The surface that the binder covered on its target, a winged helix-turn-helix transcriptional regulator, was mostly helical, with contributions from nearby loops. It mixed aromatic and small nonpolar side chains with polar and charged ones.

Target sequence: MIDVMGQDKLTEKIIKLLREDPGQSVKELARKLGVNRIFLSGYLKALESQGYIRSKQIGPARVYFNSDRGRGRT

Starting nanobody (VHH) sequence: EVQLVESGGGVVQPGGSLRLSCAASGFSISNKVLYWYRQAAGIERELIASIDVDGSAEYVDSVKGRFTISRDNSENTMYLQMNSLRAEDTGLYYCAALDVNRRRGRITIYWGQGTLVTVSS

Predicted starting complex, target first:
Amino acid sequence: MIDVMGQDKLTEKIIKLLREDPGQSVKELARKLGVNRIFLSGYLKALESQGYIRSKQIGPARVYFNSDRGRGRT
Amino acid sequence: EVQLVESGGGVVQPGGSLRLSCAASGFSISNKVLYWYRQAAGIERELIASIDVDGSAEYVDSVKGRFTISRDNSENTMYLQMNSLRAEDTGLYYCAALDVNRRRGRITIYWGQGTLVTVSS
């Protein structure tokens, strides 16, 4: 399994992917990023705790969005 | 200084059990997402289990039902209970911690040095 790339690059890629297509699941993001889904789930929680992204539970799926901080406005 | 130190590895027969510990120093694990990884000879290190800050755990299919990850925030230690061990579980086991609340907007992963588990008859 691919080890984690530099964390600054990973954050930037996540924000870009969510800008292009808001409301993606961890499974979709992991597939596009080429990273382990379980690792990425924890990474997304860290980003959310820092205010870069937010999540919403829609049925059985949790989906992610950039926050204002993550959209590059600030 | 931030440190993660694994212990509890050893040699065990197939079907046996081991409990690994990951003791943290220099930071509190209470607000960290924690992981166990393992590495067999000649293979890339693979994630096998995670536990988040609220205690929710996830496992890869190959260990689900046999391994249990847990955390004890008061002891600043994470554990991996490994039951029904198989030869393919042989490898170097690493703990890792992901900083959830970084003030500078960077996310860091901290690694231990590993503890060896050998499953052989």
């Amino acid at each position: 399994m691919i080890d984690v790339m530099g964390q600054d690059k990973l954050t930037e890629k996540i924000i870009k992917l969510l800008r292009e297509d808001p409301g993606q699941s961890v499974k979709e993001l992991a597939r596009k990023l080429g990273v382990n889904r379980i690792f990425l789930s924890g990474y997304l929680k860290a980003l959310e705790s820092q205010g870069y992204i937010r999540s919403k539970q829609i049925g059985p799926a949790r989906v992610y969005f950039n926050s204002d901080r993550g959209r590059g406005r600030t | 200084e931030v440190q993660l130190v694994e212990s509890g590895g050893g040699v065990v027969q197939p079907g046996g059990s081991l409990r690994l510990s990951c003791a943290a120093s220099g930071f509190s694990i209470s607000n960290k997402v924690l992981y166990w990884y393992r590495q067999a000879a000649g293979i890339e290190r693979e994630l096998i289990a995670s536990i988040d800050v609220d205690g929710s755990a996830e496992y890869v299919d190959s260990v689900k039902g046999r391994f249990t990850i847990s955390r004890d925030n008061s002891e600043n230690t994470m554990y991996l209970q490994m039951n029904s061990l198989r030869a393919e579980d042989t490898g170097l086991y690493y703990c890792a911690a992901l900083d959830v609340n970084r003030r500078r907007g960077r996310i860091t992963i901290y690694w231990g040095q590993g503890t060896l588990v050998t499953v052989s008859s």

All structures and outcomes were computed rather than measured, with each mutant judged by a prediction model's score for its interface. Residues are numbered sequentially along each chain, not by an antibody scheme, and CDR1 to CDR3 are the nanobody's three variable loops.

## Mutant 1: Y35R

Arginine replaced Tyr35 in CDR1 of the starting design, which had no reliable pose from which to read contacts. The mutant was inferior by the score. It could not be placed reliably either, so no structural explanation was available, and the starting design was kept.

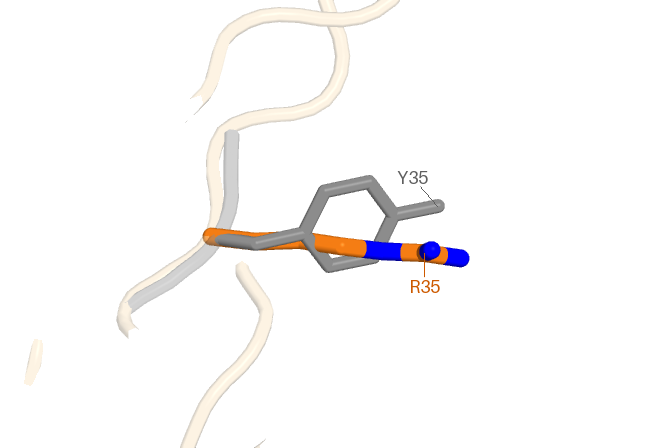
Y35R with the old binder laid onto the new pose, the old side chain gray and the new one orange; target residues, blue in other close-ups, are too distant to be drawn. These views use one predicted model apiece and draw its polar contacts as dashes; only those that persist from model to model count as bonds in the text.

## Mutant 2: D54Y

Asp54 in CDR2, likewise without assignable contacts, became tyrosine. By the score this mutant was far superior, and it became the best design so far. The binder now had a defined pose, with Tyr54 against the target's Lys45 and Ser49. An aromatic ring can lie along the hydrocarbon part of a lysine, which probably offered packing that the short aspartate could not.

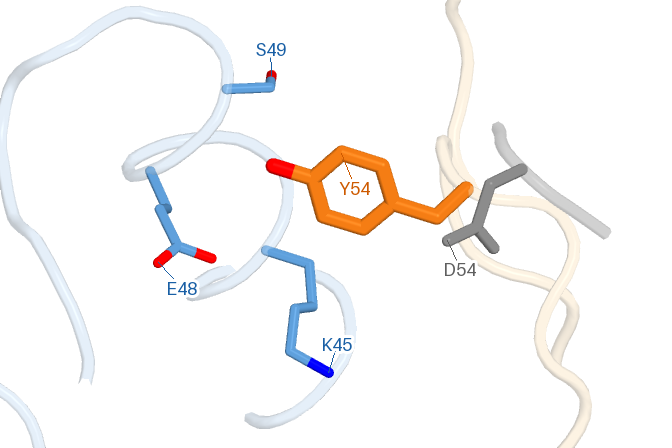
D54Y with target Lys45, Glu48 and Ser49, the old binder laid onto the new pose.

## Mutant 3: Y54M

Methionine took the place of the binder's Tyr54, which rested on target Lys45 and Ser49. The result was far inferior by the score. Met54 found no lasting contact, and binder Val53 and Arg102 lost their packing on target Lys45 and Gln50, respectively. A flexible hydrophobic chain apparently could not substitute for tyrosine.

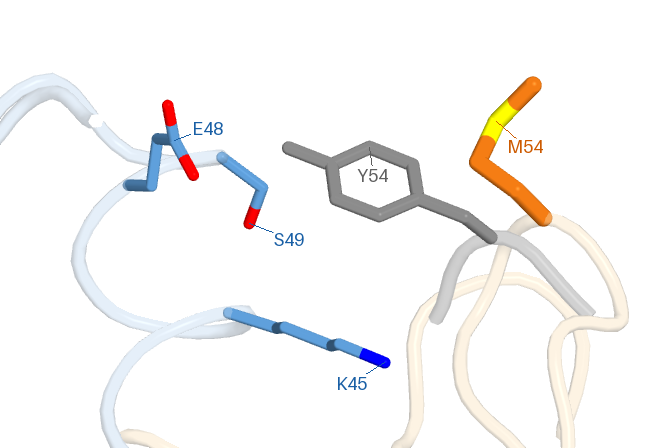
Y54M beside target Lys45, Glu48 and Ser49.

## Mutant 4: Y54N

The same tyrosine, on target Lys45 and Ser49, was changed to asparagine. This mutant scored as inferior to the best design so far. Asn54 held no stable contact, and the same Val53 and Arg102 contacts disappeared, although binder Val100 gained packing on target Tyr52. Asparagine can form hydrogen bonds but probably lacked the necessary reach.

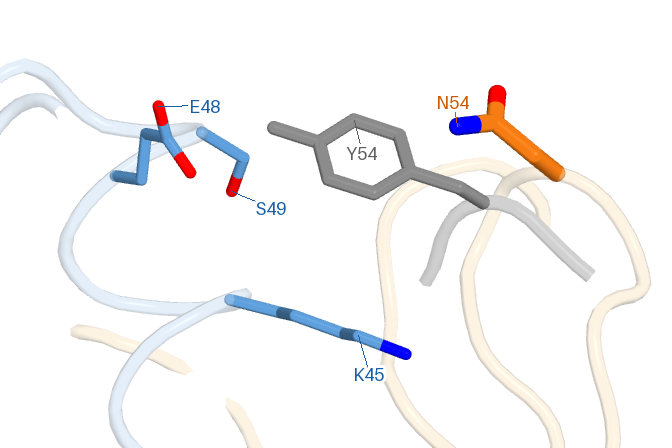
Y54N beside target Lys45, Glu48 and Ser49.

## Mutant 5: L98I

Leu98 in CDR3, which lay against target Tyr43, was exchanged for isoleucine. The score rated the mutant far inferior, and the binder no longer had a dependable pose. The two residues are isomers, so shape was the likely cause: isoleucine branches closer to the backbone.

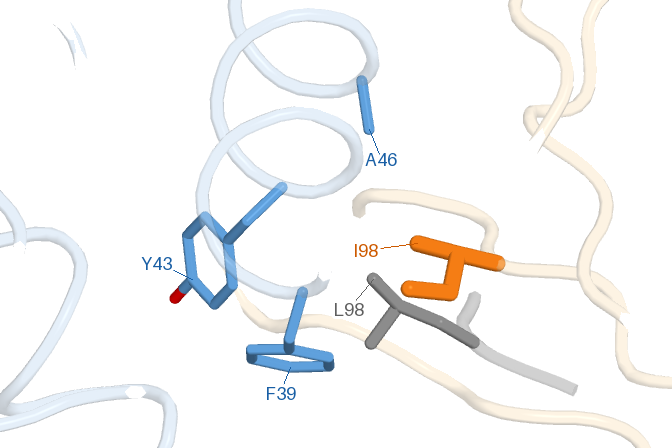
L98I with target Phe39, Tyr43 and Ala46.

## Mutant 6: D52W and Y54N

Two CDR2 residues changed together. Asp52, which packed on target Lys45 and formed a salt bridge with it, became tryptophan, while Tyr54, on target Lys45 and Ser49, became asparagine. The pair was far inferior by the score and gave no reliable pose. Y54N alone had cost less, suggesting that the bulky tryptophan added to the damage.

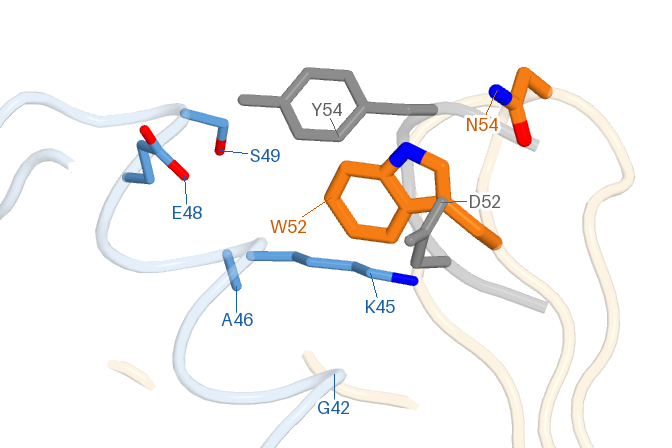
D52W and Y54N with target Gly42, Lys45, Ala46, Glu48 and Ser49.

## Mutant 7: Y54F

This edit removed only the hydroxyl from the binder's Tyr54, which touched target Lys45 and Ser49. The mutant proved far inferior by the score. Phe54 kept no persistent contact, and the binder's Val53 and Arg102 again lost their packing. The ring alone was evidently insufficient. Since asparagine had cost less than either nonpolar replacement, an uncharged hydrogen-bonding group seemed to matter here.

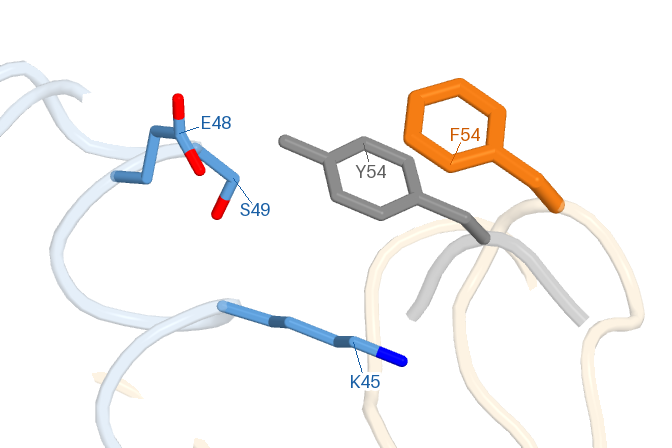
Y54F beside target Lys45, Glu48 and Ser49.

## Mutant 8: V53F and A57T

In CDR2, Val53, which touched target Lys45, became phenylalanine, and Ala57, which had no regular target contact, became threonine. Superior by the score, this mutant became the best design so far, and both edits were carried forward.

Phe53 covered target Lys45 and Ser49, while Thr57 stayed out of the interface. Binder Leu98 gained packing on target Phe39 and binder Ile109 on target Gln7, although Tyr54 left target Lys45. The larger surface of Phe53 was a plausible cause, but neither edit was tested alone.

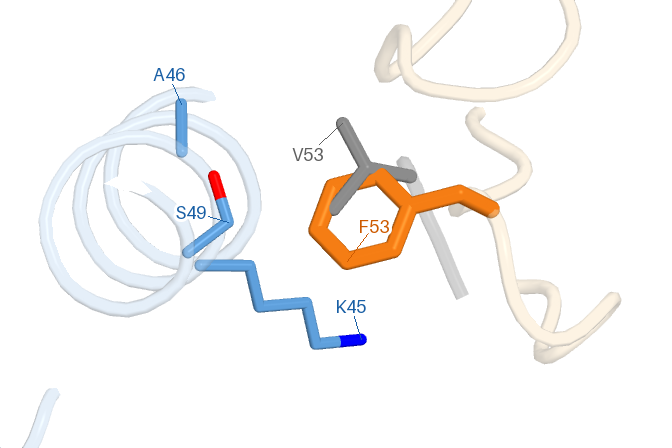
V53F with target Lys45, Ala46 and Ser49.

## Mutant 9: Y35Q and T108W

Glutamine replaced the binder's Tyr35, which packed against target Phe39 and hydrogen-bonded to its backbone. Tryptophan replaced Thr108, a CDR3 residue with no consistent partner. Together they were far inferior by the score. Gln35 only grazed target Ile38 and Phe39, Trp108 found no partner, and binder Leu98 lost target Phe39 and Tyr43. Loss of the tyrosine probably loosened this hydrophobic cluster, though the two effects could not be separated.

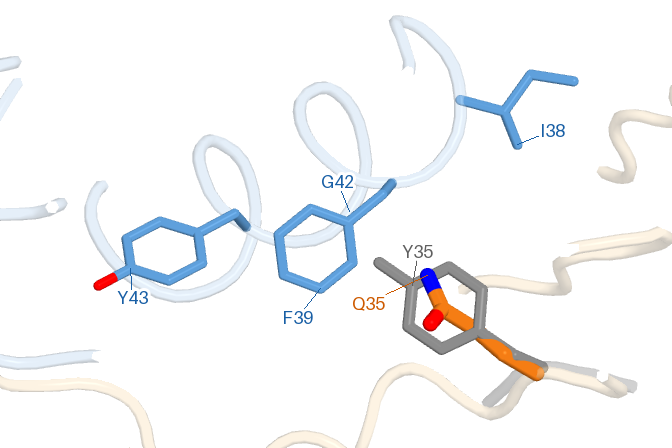
Y35Q with target Ile38, Phe39, Gly42 and Tyr43.

## Mutant 10: S56N

Ser56 in CDR2, in marginal contact with target Lys45, became asparagine. The score was essentially unchanged, and the edit was not kept. Asn56 remained just as peripheral, which may explain the tolerance. A new hydrogen bond from the backbone of binder Arg104 to target Arg73 brought no evident benefit.

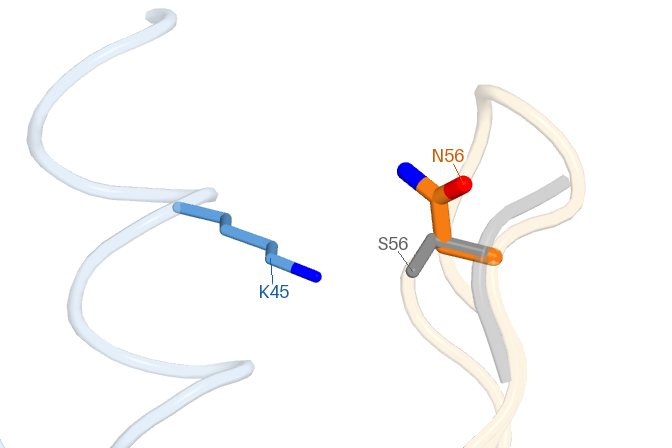
S56N near target Lys45.

## Mutant 11: V33T

Val33 in CDR1 sat on target Gly42 and was changed to threonine. By the score, the mutant was far inferior. Thr33 still touched Gly42, so the contacts did not explain the drop. Threonine swaps a methyl for a hydroxyl, and burying that polar group without a partner may have been costly.

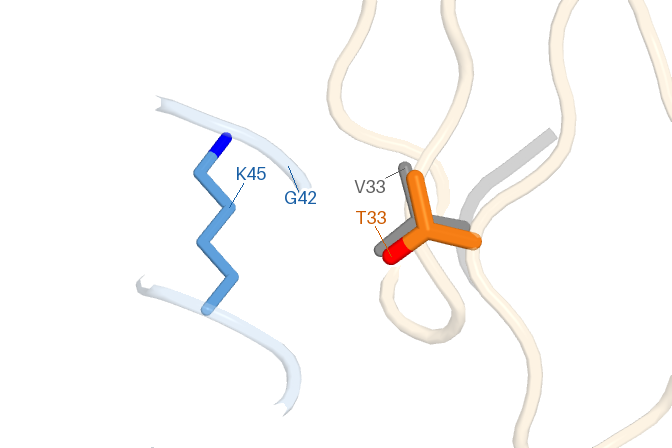
V33T with target Gly42 and Lys45.

## Mutant 12: S56Y and T108E

The binder's Ser56, which brushed target Lys45, became tyrosine, and its Thr108, without a stable contact, became glutamate. The mutant scored about level with the best design so far, and neither edit was retained. Tyr56 and Glu108 only skimmed target Lys45 and Asp3, respectively, and binder Ile109 lost target Gln7. Both edited positions appeared to lie on a tolerant rim.

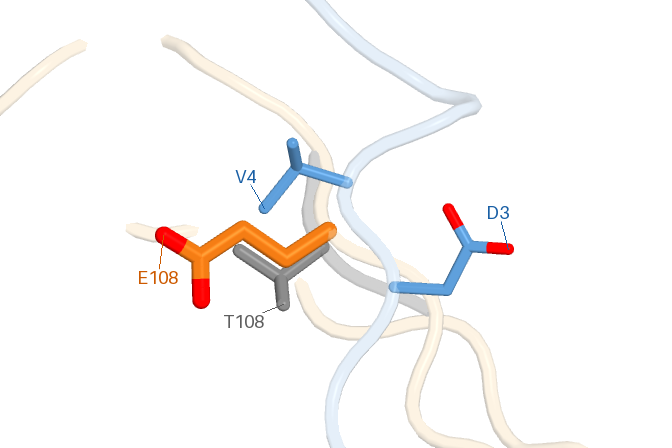
T108E near target Asp3 and Val4.

## Mutant 13: I109L

Leucine replaced Ile109 in CDR3, which packed against target Ile2, Gln7 and Phe39. The result was comparable by the score, so isoleucine stayed. Leu109 touched target Met5 and Phe39, and binder Trp111 lost target Met1. Contacts near the target's N-terminus seemed interchangeable while the hydrophobic contact with Phe39 persisted.

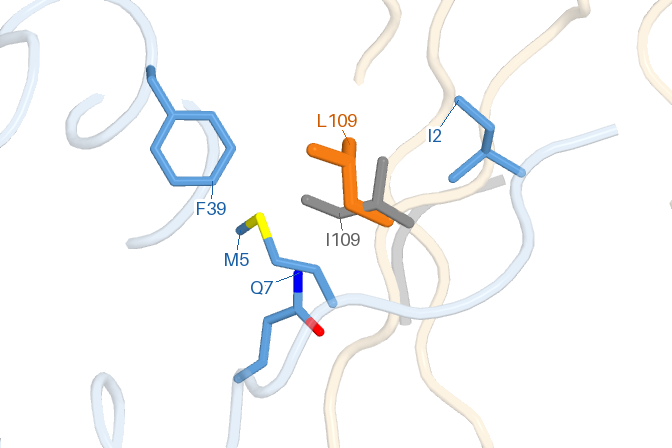
I109L with target Ile2, Met5, Gln7 and Phe39.

## Mutant 14: D52W

The binder's Asp52, packed against and salt-bridged to target Lys45, became tryptophan, this time as a single edit. The mutant was far inferior by the score. Trp52 touched target Ser41 and Lys45 but could not form the salt bridge. Either the lost charge or the added bulk could have been responsible.

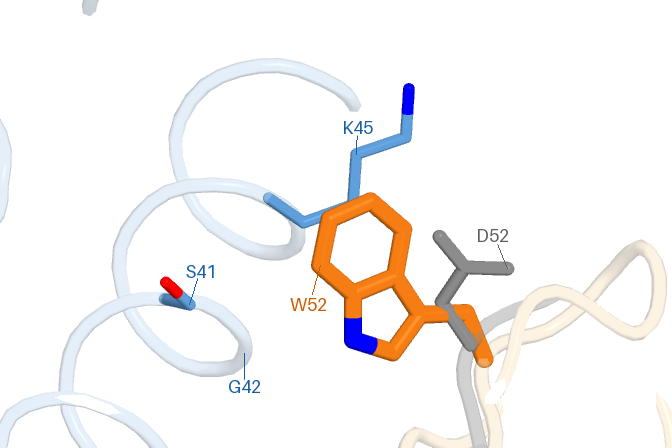
D52W with target Ser41, Gly42 and Lys45.

## Mutant 15: D52P

Proline replaced the same aspartate, the salt-bridge partner of target Lys45. The score rated this mutant superior, making it the best design so far.

Pro52 still packed on Lys45, and the pose shifted. In CDR3, Val100 reached target Tyr52, while Arg102 formed one hydrogen bond from its backbone to target Gln50 and another to the backbone of target Gly51. Binder Phe53, Leu98 and Arg106 lost packing on target Lys45, Phe39 and Asp8, respectively. The salt bridge was thus dispensable, which pointed to bulk as the problem with tryptophan. Compact, rigid proline may have shaped CDR2 in a way that let CDR3 settle closer.

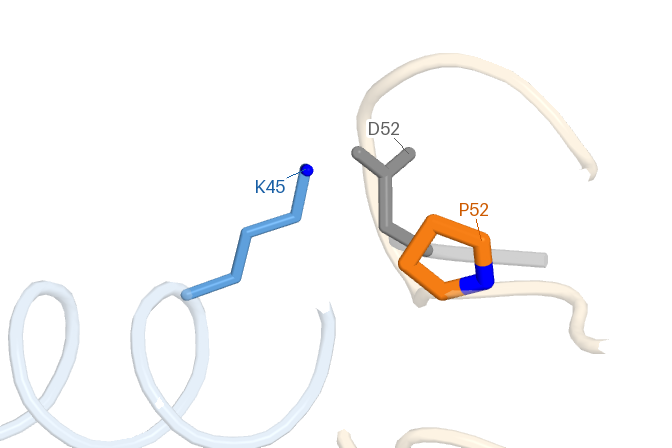
D52P beside target Lys45.

## Mutant 16: Y110F

Tyr110 in CDR3, which had no sustained target contact, became phenylalanine. This mutant was inferior by the score. Phe110 also stayed off the target, yet the pose moved. Binder Leu98 gained target Phe39 and Gly42, and binder Arg106 formed a salt bridge with target Asp8. Binder Phe53 and Val100 lost target Ala46 and Tyr52, respectively, and the Arg102 backbone bond to target Gln50 broke. The hydroxyl may have helped indirectly, by supporting the shape of CDR3.

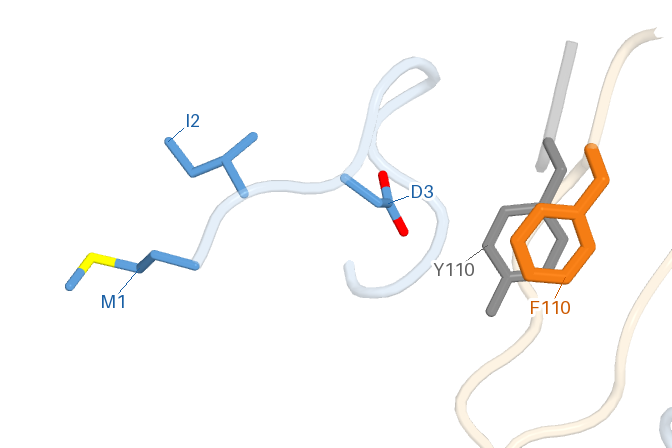
Y110F with target Met1, Ile2 and Asp3.

## Mutant 17: G105R

Arginine was introduced at Gly105, another CDR3 position without a lasting contact. The score hardly moved, and glycine was kept. Arg105 did not engage the target either, and its long side chain was presumably accommodated in solvent.

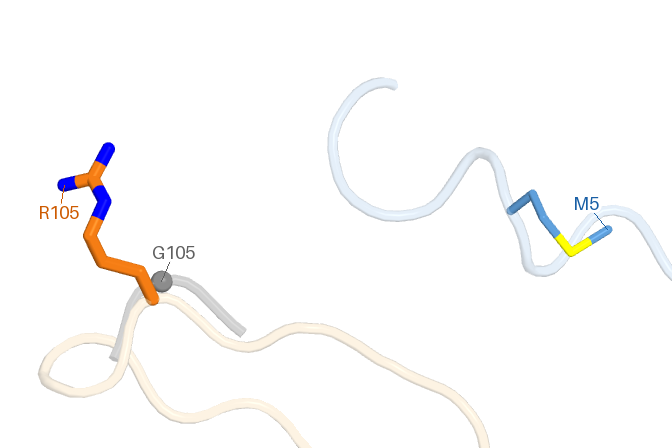
G105R with target Met5.

## Mutant 18: E58Y

Glu58 in CDR2 formed a salt bridge with the target's Arg37, packed on its Ile38 and hydrogen-bonded to its Ser41. With tyrosine there, the design was far inferior by the score. The binder adopted a different pose, placing Tyr58 against target Met1, Ala46 and Gln50. The carboxylate had probably fixed the binder's orientation through polar contacts that a large neutral ring could not reproduce.

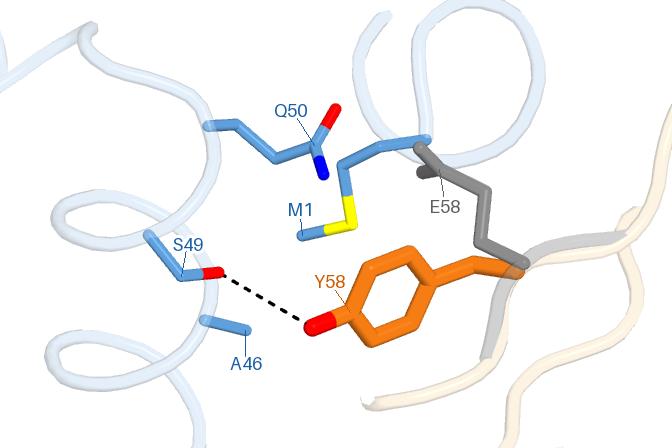
E58Y with target Met1, Ala46, Ser49 and Gln50, the old binder laid onto the new pose.

## The best design overall

Mutant 15, carrying D52P, V53F, D54Y and A57T, was the best design overall. It was far superior to the start by the score, and its interface was predicted with confidence.

Final sequence: EVQLVESGGGVVQPGGSLRLSCAASGFSISNKVLYWYRQAAGIERELIASIPFYGSTEYVDSVKGRFTISRDNSENTMYLQMNSLRAEDTGLYYCAALDVNRRRGRITIYWGQGTLVTVSS

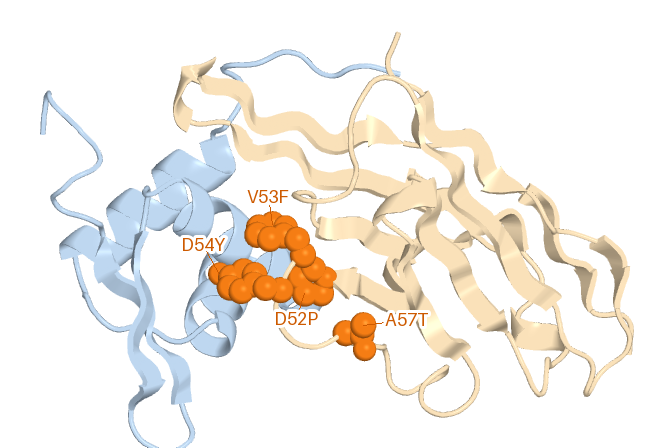
The final complex, with the target pale blue, the binder pale orange and side chains that differ from the start as orange spheres.

## What the predictions favored

In CDR2, the predictions favored compact proline at position 52 against target Lys45, and tyrosine at 54. In the final model Tyr54 packed on Lys45 and hydrogen-bonded to target Glu48, a dual role that could explain why aspartate, asparagine, methionine and phenylalanine all fell short. Phe53, favored together with Thr57, covered target Ala46 and Ser49, while acidic Glu58 paired with target Arg37 and Ser41.

The target's nonpolar patch was best matched by closely fitting hydrophobic side chains. The binder placed Val33 on Gly42, Tyr35 and Ile109 on Phe39, Leu98 and Ile107 on Tyr43, and framework Leu47 on Ile38 and Phe39. Its Val100 and Arg102 engaged target Gln50 and Tyr52, although these two, like Leu47 and Ile107, were never edited.

Binder positions 56, 105, 108 and 109 accepted some edits without gain. The predictions argued against tryptophan at 52, a polar group at 33, branching near the backbone at 98, and replacing the binder's Tyr35, Tyr54, Glu58 or even Tyr110, which lay outside the interface.